Editing a minibinder against a clostridial carrier domain

The target is a carrier domain-containing protein from an unclassified Clostridium.

Target sequence: MEKDAKGKVMETTQDKVVKMIMEAMDSEISENEIREDTNLFEDLEIDSVTILDIVSRVEEEWEISLTDYPELLDEMETVSTFVAFLEKISGGE

Starting binder sequence: SRLRIMLLKYLLKLFFAAMHFVEQNADEKQQVRFTKALKKVAAEVNDGIKSGEIKSEKETKAAFKKALVKEAKEEGADPDILKEVIKVVDQQ

Co-folded model of the target and the binder:
Amino acid sequence: MEKDAKGKVMETTQDKVVKMIMEAMDSEISENEIREDTNLFEDLEIDSVTILDIVSRVEEEWEISLTDYPELLDEMETVSTFVAFLEKISGGE
Amino acid sequence: SRLRIMLLKYLLKLFFAAMHFVEQNADEKQQVRFTKALKKVAAEVNDGIKSGEIKSEKETKAAFKKALVKEAKEEGADPDILKEVIKVVDQQ
Repeated sequence: MEKDAKGKVMETTQDKVVKMIMEAMDSEISENEIREDTNLFEDLEIDSVTILDIVSRVEEEWEISLTDYPELLDEMETVSTFVAFLEKISGGE
Repeated sequence: SRLRIMLLKYLLKLFFAAMHFVEQNADEKQQVRFTKALKKVAAEVNDGIKSGEIKSEKETKAAFKKALVKEAKEEGADPDILKEVIKVVDQQ
């Protein structure tokens, strides 16, 4: 996760996820509209096509297959649950 | 609104179950063909949910399977694998 004891000097998992959500939505939403407690389905009202785009971007970035995880959709409920899930399955990057 | 969200989540459940099966059981060429087909299926069913034409999980699954048969044939997907994917979708 972090490289040194002085703090975070690299992009966090949350930063990457927020960026991917913004990109999948064609930047129709700003960074400050996406918080850790933001619900992707209810608050952002994104559709299935956009969700699939986000998943594809994450799979490419982390070089993983999210289809291996039947709990994926429950974990994608909020930004924070999705970030925690990605950190768990990626071993902390 | 809540119905649409429930149906969109169900659509994604069907999609990921199908993709998982394909990733575990198909060679690279068939994986490409099924991925293309499944993405088209997801878009078509998503449109039906958004328009209100699809109003239940039963209707979502039926639309998914119908579109998958069509789109997989158009992509040249293996019919034996398609039969198994349909079984997986039915189990959801």

All structures and outcomes here are computed predictions, and none has been confirmed by experiment.

Step 1. The edit is V69E, in the binder's third helix, where the valine makes no consistent contact with the target. By the model's reckoning, the variant is as good a binder as the parent, which for now is the starting design. The glutamate finds no partner either, so the added charge probably lies too far from the interface to matter. The parent is kept.

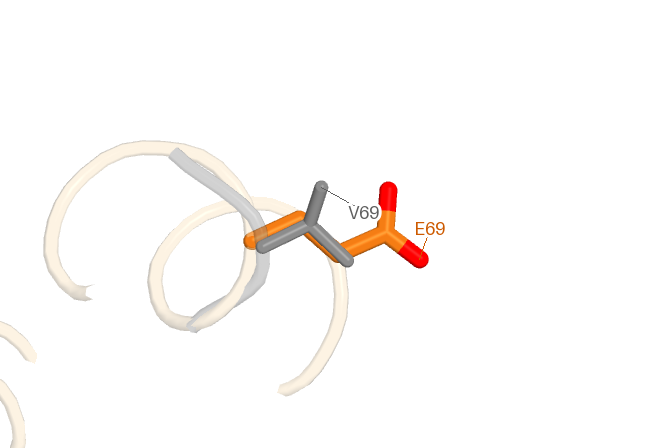
Binder edit V69E, with no target residue near enough to draw; in the close-ups the old side chain is gray, the new one orange and target residues blue. Throughout, dashed lines are the polar contacts of just the one model drawn; only those that persist from model to model count as bonds in the text.

Step 2. E74R reverses a charge further along the third helix, also clear of the target. The binder with this edit should bind about as avidly as the parent. The target is acidic, but the arginine reaches none of its carboxylates, and extra positive charge at this distance seems to buy nothing. The edit is dropped.

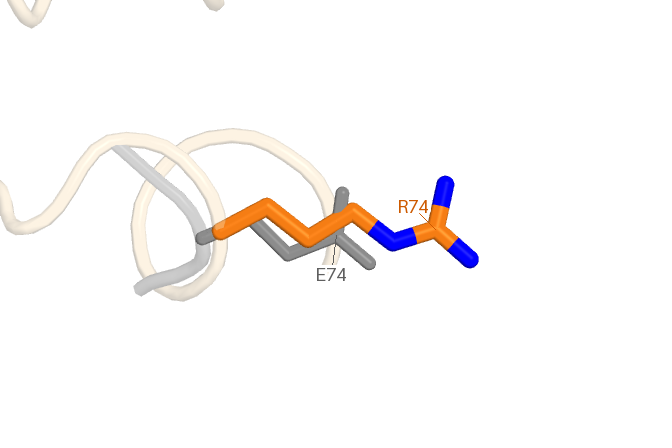
Binder edit E74R, with no target residue in range.

Step 3. K13E reverses a charge on the first helix, where the lysine only grazes target L73. With the edit present, the binder's grip is predicted to stay much as it was. The glutamate brushes L73 just as lightly, which suggests a rim position with little stake in either charge. K13 stays.

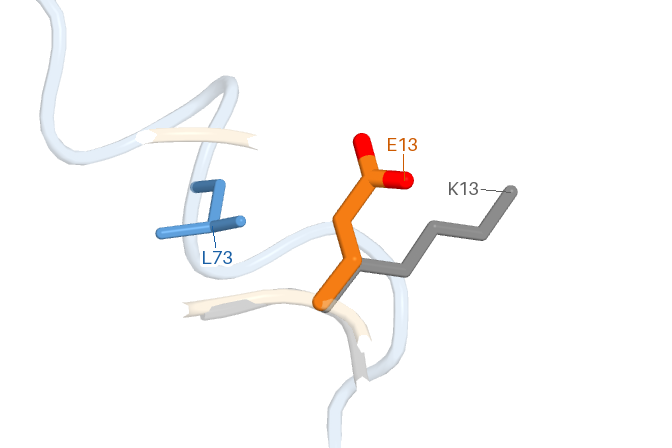
Binder edit K13E beside target L73.

Step 4. F16L changes a first-helix ring that lies against target L52, V55, T67, L72 and L73, a largely hydrophobic patch. The prediction for this variant is that it binds worse than the parent. The model cannot place it reliably, so there are no new contacts to read. Leucine is still hydrophobic, but it may lack the reach and flat face needed to span the patch. F16 is retained.

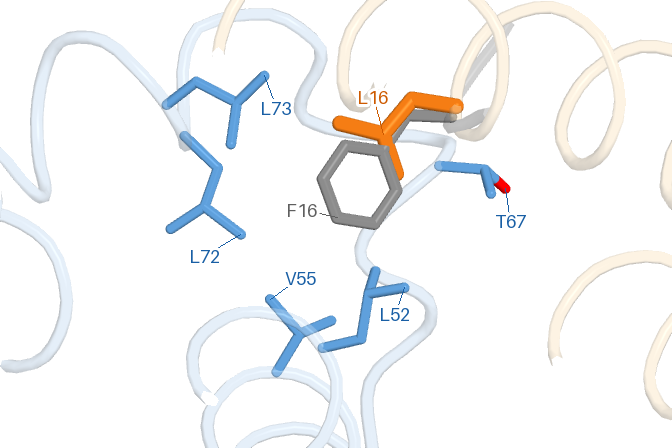
Binder edit F16L with target L52, V55, T67, L72 and L73.

Step 5. M19F puts a ring one turn further along, where the methionine makes glancing contact with target T67. What this does, in the model, is reduce binding. Again no trustworthy complex emerges. Perhaps a flexible methionine can settle beside T67 where a rigid ring would crowd it, and the parent stands.

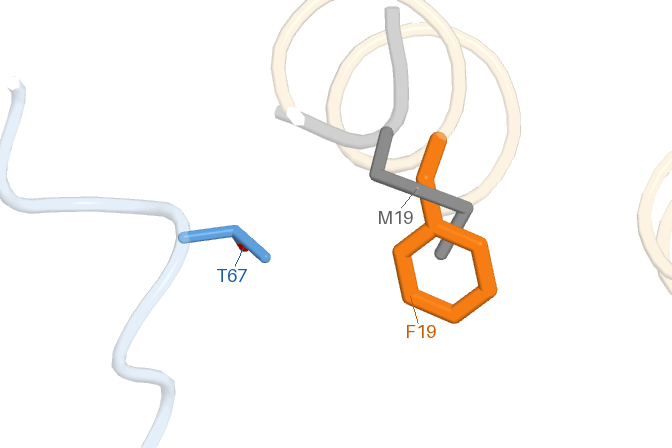
Binder edit M19F next to target T67.

Step 6. Two edits come together: Q24K, at a first-helix glutamine that just reaches target D68, and K70R, at a third-helix lysine away from the target. The pair gives a predicted gain in affinity. K24 forms a salt bridge with D68, while R70 makes no lasting contact. Elsewhere, binder L11 and K50 settle against target S48 and D47 respectively, and binder H20 loses its hydrogen bond and packing with D68. The new charge pair is a plausible explanation, but neither edit is tested alone, so the credit cannot be assigned. Both enter the new parent.

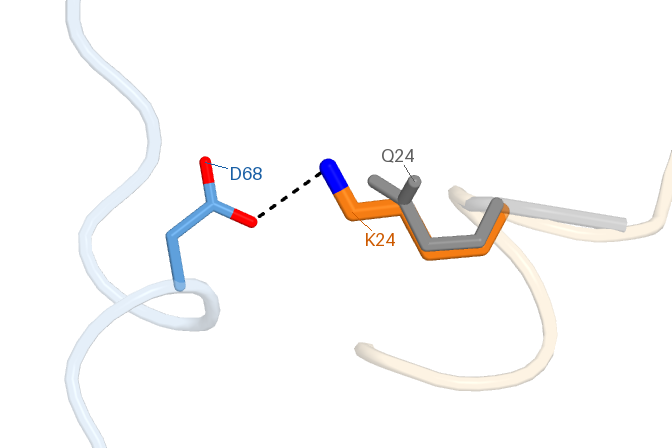
Binder edit Q24K with target D68.

Step 7. F16H places a smaller, more polar ring on the patch formed by target L52, V55, T67, L72 and L73. The model rates this variant about level with the parent. The histidine keeps L73 but otherwise shifts to target L66 and P70, and binder H20 loses its hydrogen bond to the backbone of target T67. Since leucine fared worse, a flat ring may matter more here than hydrophobicity alone, with the new contacts making up for the old. The parent keeps F16.

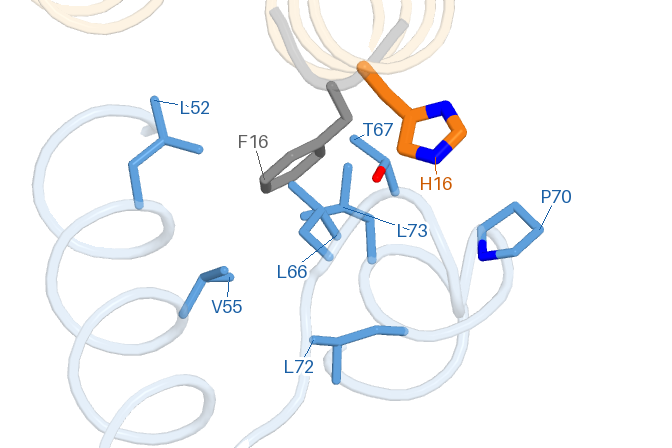
Binder edit F16H among target L52, V55, L66, T67, P70, L72 and L73.

Step 8. E23Y replaces a first-helix glutamate that hydrogen-bonds to target S65 and T67 and rests against T67, while lying close to the like charge of target D68. This variant should bind far less avidly than the parent. Its position on the target becomes uncertain. A carboxylate is well suited to accepting hydrogen bonds from serine and threonine, and a bulky tyrosine probably cannot reproduce that geometry, whatever repulsion it relieves. The edit is discarded.

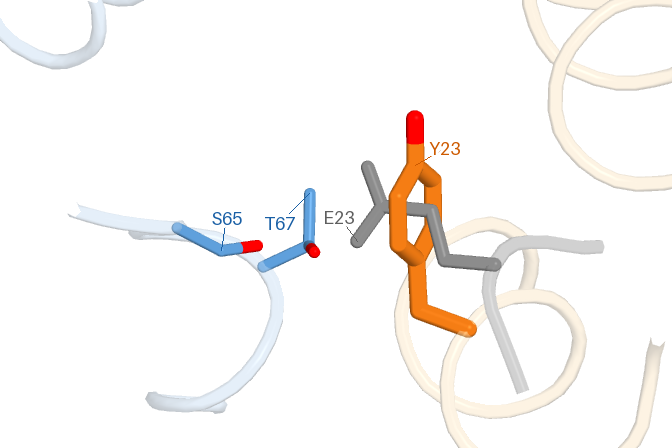
Binder edit E23Y with target S65 and T67.

Step 9. L12F and E23N are made together on the first helix. The leucine nestles among target F41, S48, I51, L52 and L73, and the glutamate bonds to target S65 and T67. With both edits present, the binder's hold is expected to loosen. F12 loses F41, and N23 keeps only a hydrogen bond to T67. Binder L8 trades target D47 and S48 for I51, and binder L11 leaves S48, although binder N46 gains packing against S48 and binder H20 regains its bond to target D68. The ring may be shifting the helix, or the shorter asparagine may be a poorer anchor; this step cannot separate the two. Neither is carried forward.

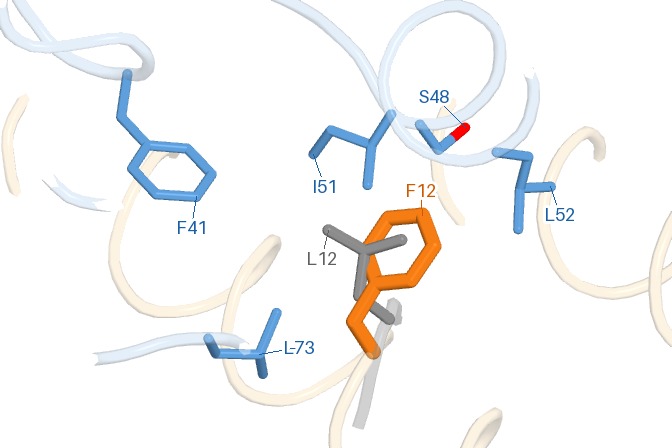
Binder edit L12F among target F41, S48, I51, L52 and L73.

Step 10. E57L swaps a charged side chain for a hydrophobic one in the third helix, at a position with no regular target contact. Here the prediction is that the variant binds better than the parent. The leucine does not engage the target either, so the contacts do not explain the gain. An effect on the binder's own fold is conceivable but unproven. E57L joins the parent.

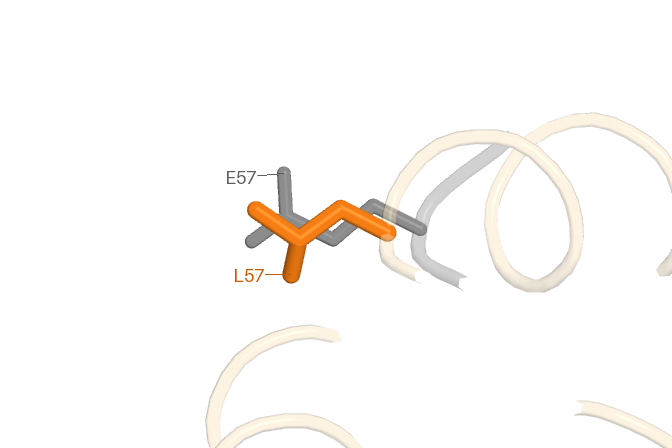
Binder edit E57L, with no target residue close enough to show.

Step 11. F16W enlarges the ring that, in the current parent, sits against target L52, V55, L72 and L73. Its computed effect is to reduce binding. The tryptophan keeps L52, V55 and L72 and picks up T67, but loses L73, and binder K50 no longer lies against target D47. Taken with the leucine and histidine variants, this suggests that the site prefers a single flat ring, and that both of those tolerated keep hold of L73. F16 remains.

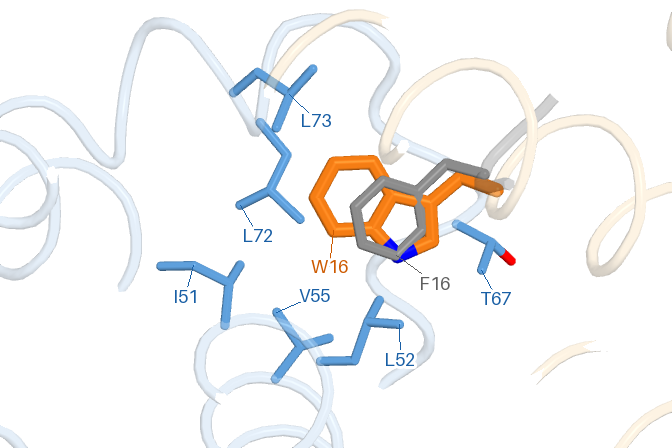
Binder edit F16W with target I51, L52, V55, T67, L72 and L73.

Step 12. L12E introduces a carboxylate where the leucine is enclosed by target F41, S48, I51, L52 and L73. The result is a large predicted loss in affinity. The model finds no convincing way to dock this variant. The likely cost is stripping water from a charge and burying it in a greasy pocket with no counter-charge. The parent is unchanged.

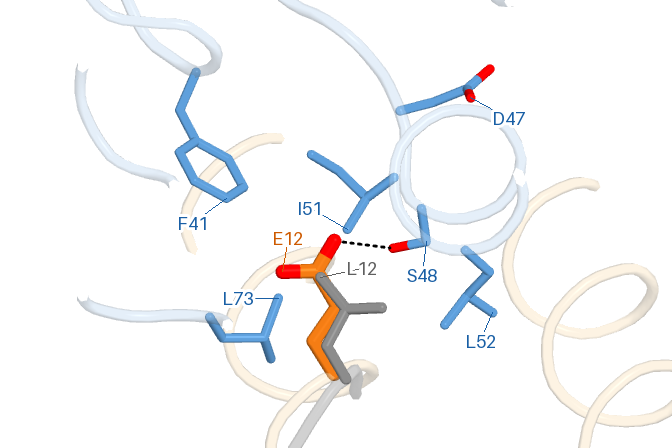
Binder edit L12E with target F41, D47, S48, I51, L52 and L73.

Step 13. L8D puts a carboxylate one turn earlier, where the leucine leans on target D47 and has a backbone hydrogen bond with target S48. By the model's estimate, this variant is a far stronger binder than the parent. D8 keeps the backbone bond and adds a side-chain hydrogen bond to S48, while binder K50 loses its packing against D47. S48 lies at the start of a target helix, where a short hydrogen-bond acceptor is often welcome, and that may outweigh having the acidic D47 nearby. This polar edge apparently suits aspartate better than leucine. L8D is carried into the new parent.

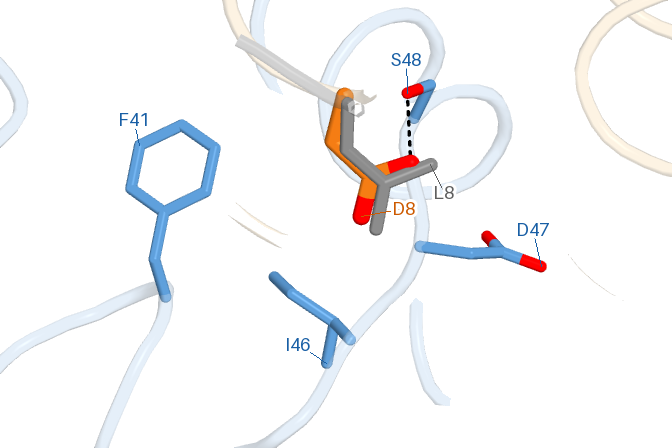
Binder edit L8D with target F41, I46, D47 and S48.

Step 14. R2P alters the very start of the first helix, where the arginine has no persistent target contact. The variant should bind about as avidly as the parent. The proline makes no contact either, and a helix usually tolerates proline in its first turn, which may be why so little changes. The edit is not kept.

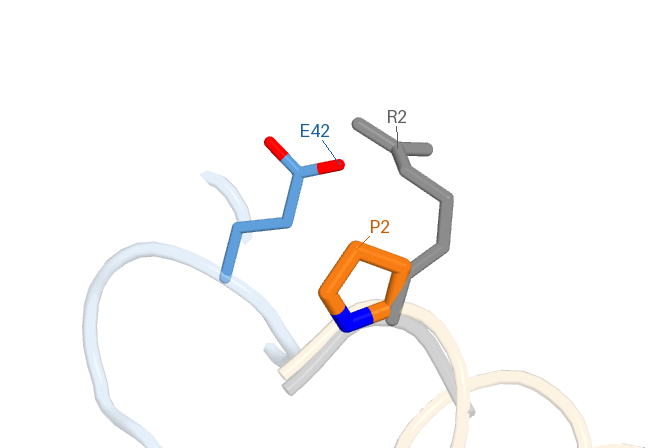
Binder edit R2P near target E42.

Step 15. K39Y replaces a second-helix lysine that does not normally reach the target. With tyrosine there, the binder's grip is predicted to be essentially unchanged. The ring does come to rest on target L52, but binder L12, F15 and F16 already cover that residue, so further contact may add little. K39 stays.

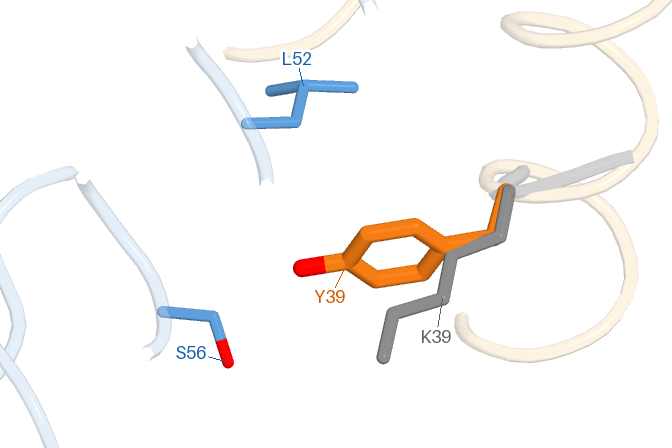
Binder edit K39Y with target L52 and S56.

Step 16. E28P, in the second helix, is paired with K58A, in the third; neither original residue engages the target. The modelled variant binds about the same as the parent. Both replacements also stay off the interface, which fits the neutral result, and neither is adopted.

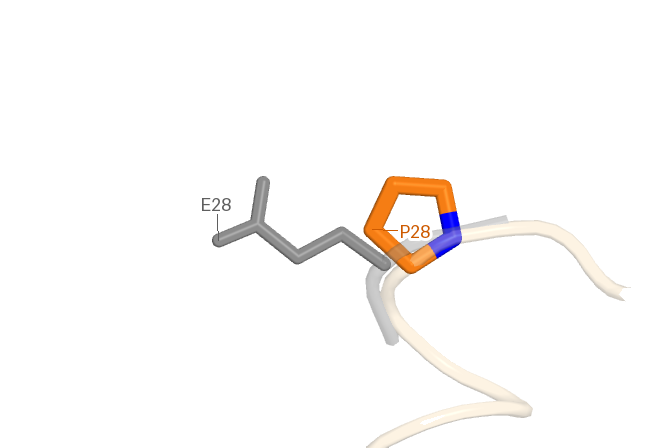
Binder edit E28P, with no target residue near enough to draw.

The best design is the one from step 13, carrying L8D, Q24K, E57L and K70R. It is predicted to bind far better than the starting design, and its interface is modelled with confidence.

Final binder sequence: SRLRIMLDKYLLKLFFAAMHFVEKNADEKQQVRFTKALKKVAAEVNDGIKSGEIKSLKETKAAFKKALVREAKEEGADPDILKEVIKVVDQQ

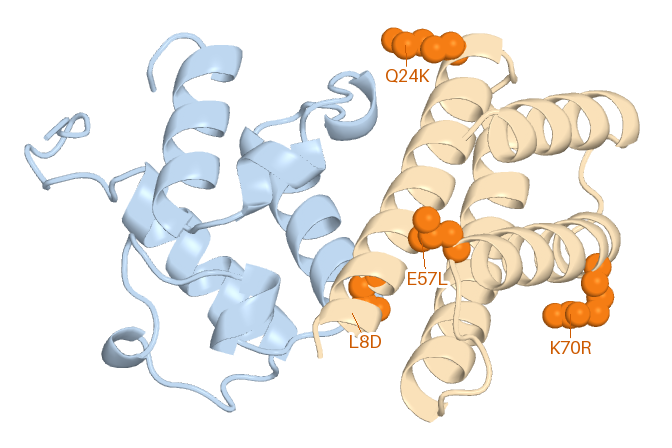
The final complex, with the target pale blue, the binder pale orange and side chains that differ from the start as orange spheres.

The predictions favor a binder whose first helix lays a hydrophobic stripe across target F41, I51, L52, V55, L72 and L73. Binder L12 and F16 form its center, flanked by I5 and F15. Leucine is the best supported choice at position 12, and position 16 favors a single flat ring, with histidine about matching phenylalanine.

Around that stripe, the modelled target wants well-placed polar partners. Binder D8 hydrogen-bonds to target S48, and binder E23 to target S65 and T67, with binder M19 and H20 also against T67. Binder K9, K24 and K50 pair with target E77, D68 and D47 respectively, and binder N46 bonds to target D47 and the S48 backbone, though none of these contributions is tested in isolation.

The predictions argue against a buried charge at binder position 12, leucine or tryptophan at 16, phenylalanine at 19 and tyrosine at 23. Edits away from the interface mostly leave predicted binding unchanged, with E57L an unexplained exception. Charge is best chosen site by site: even on this acidic target, the model strongly favors an aspartate that has a hydrogen bond to make.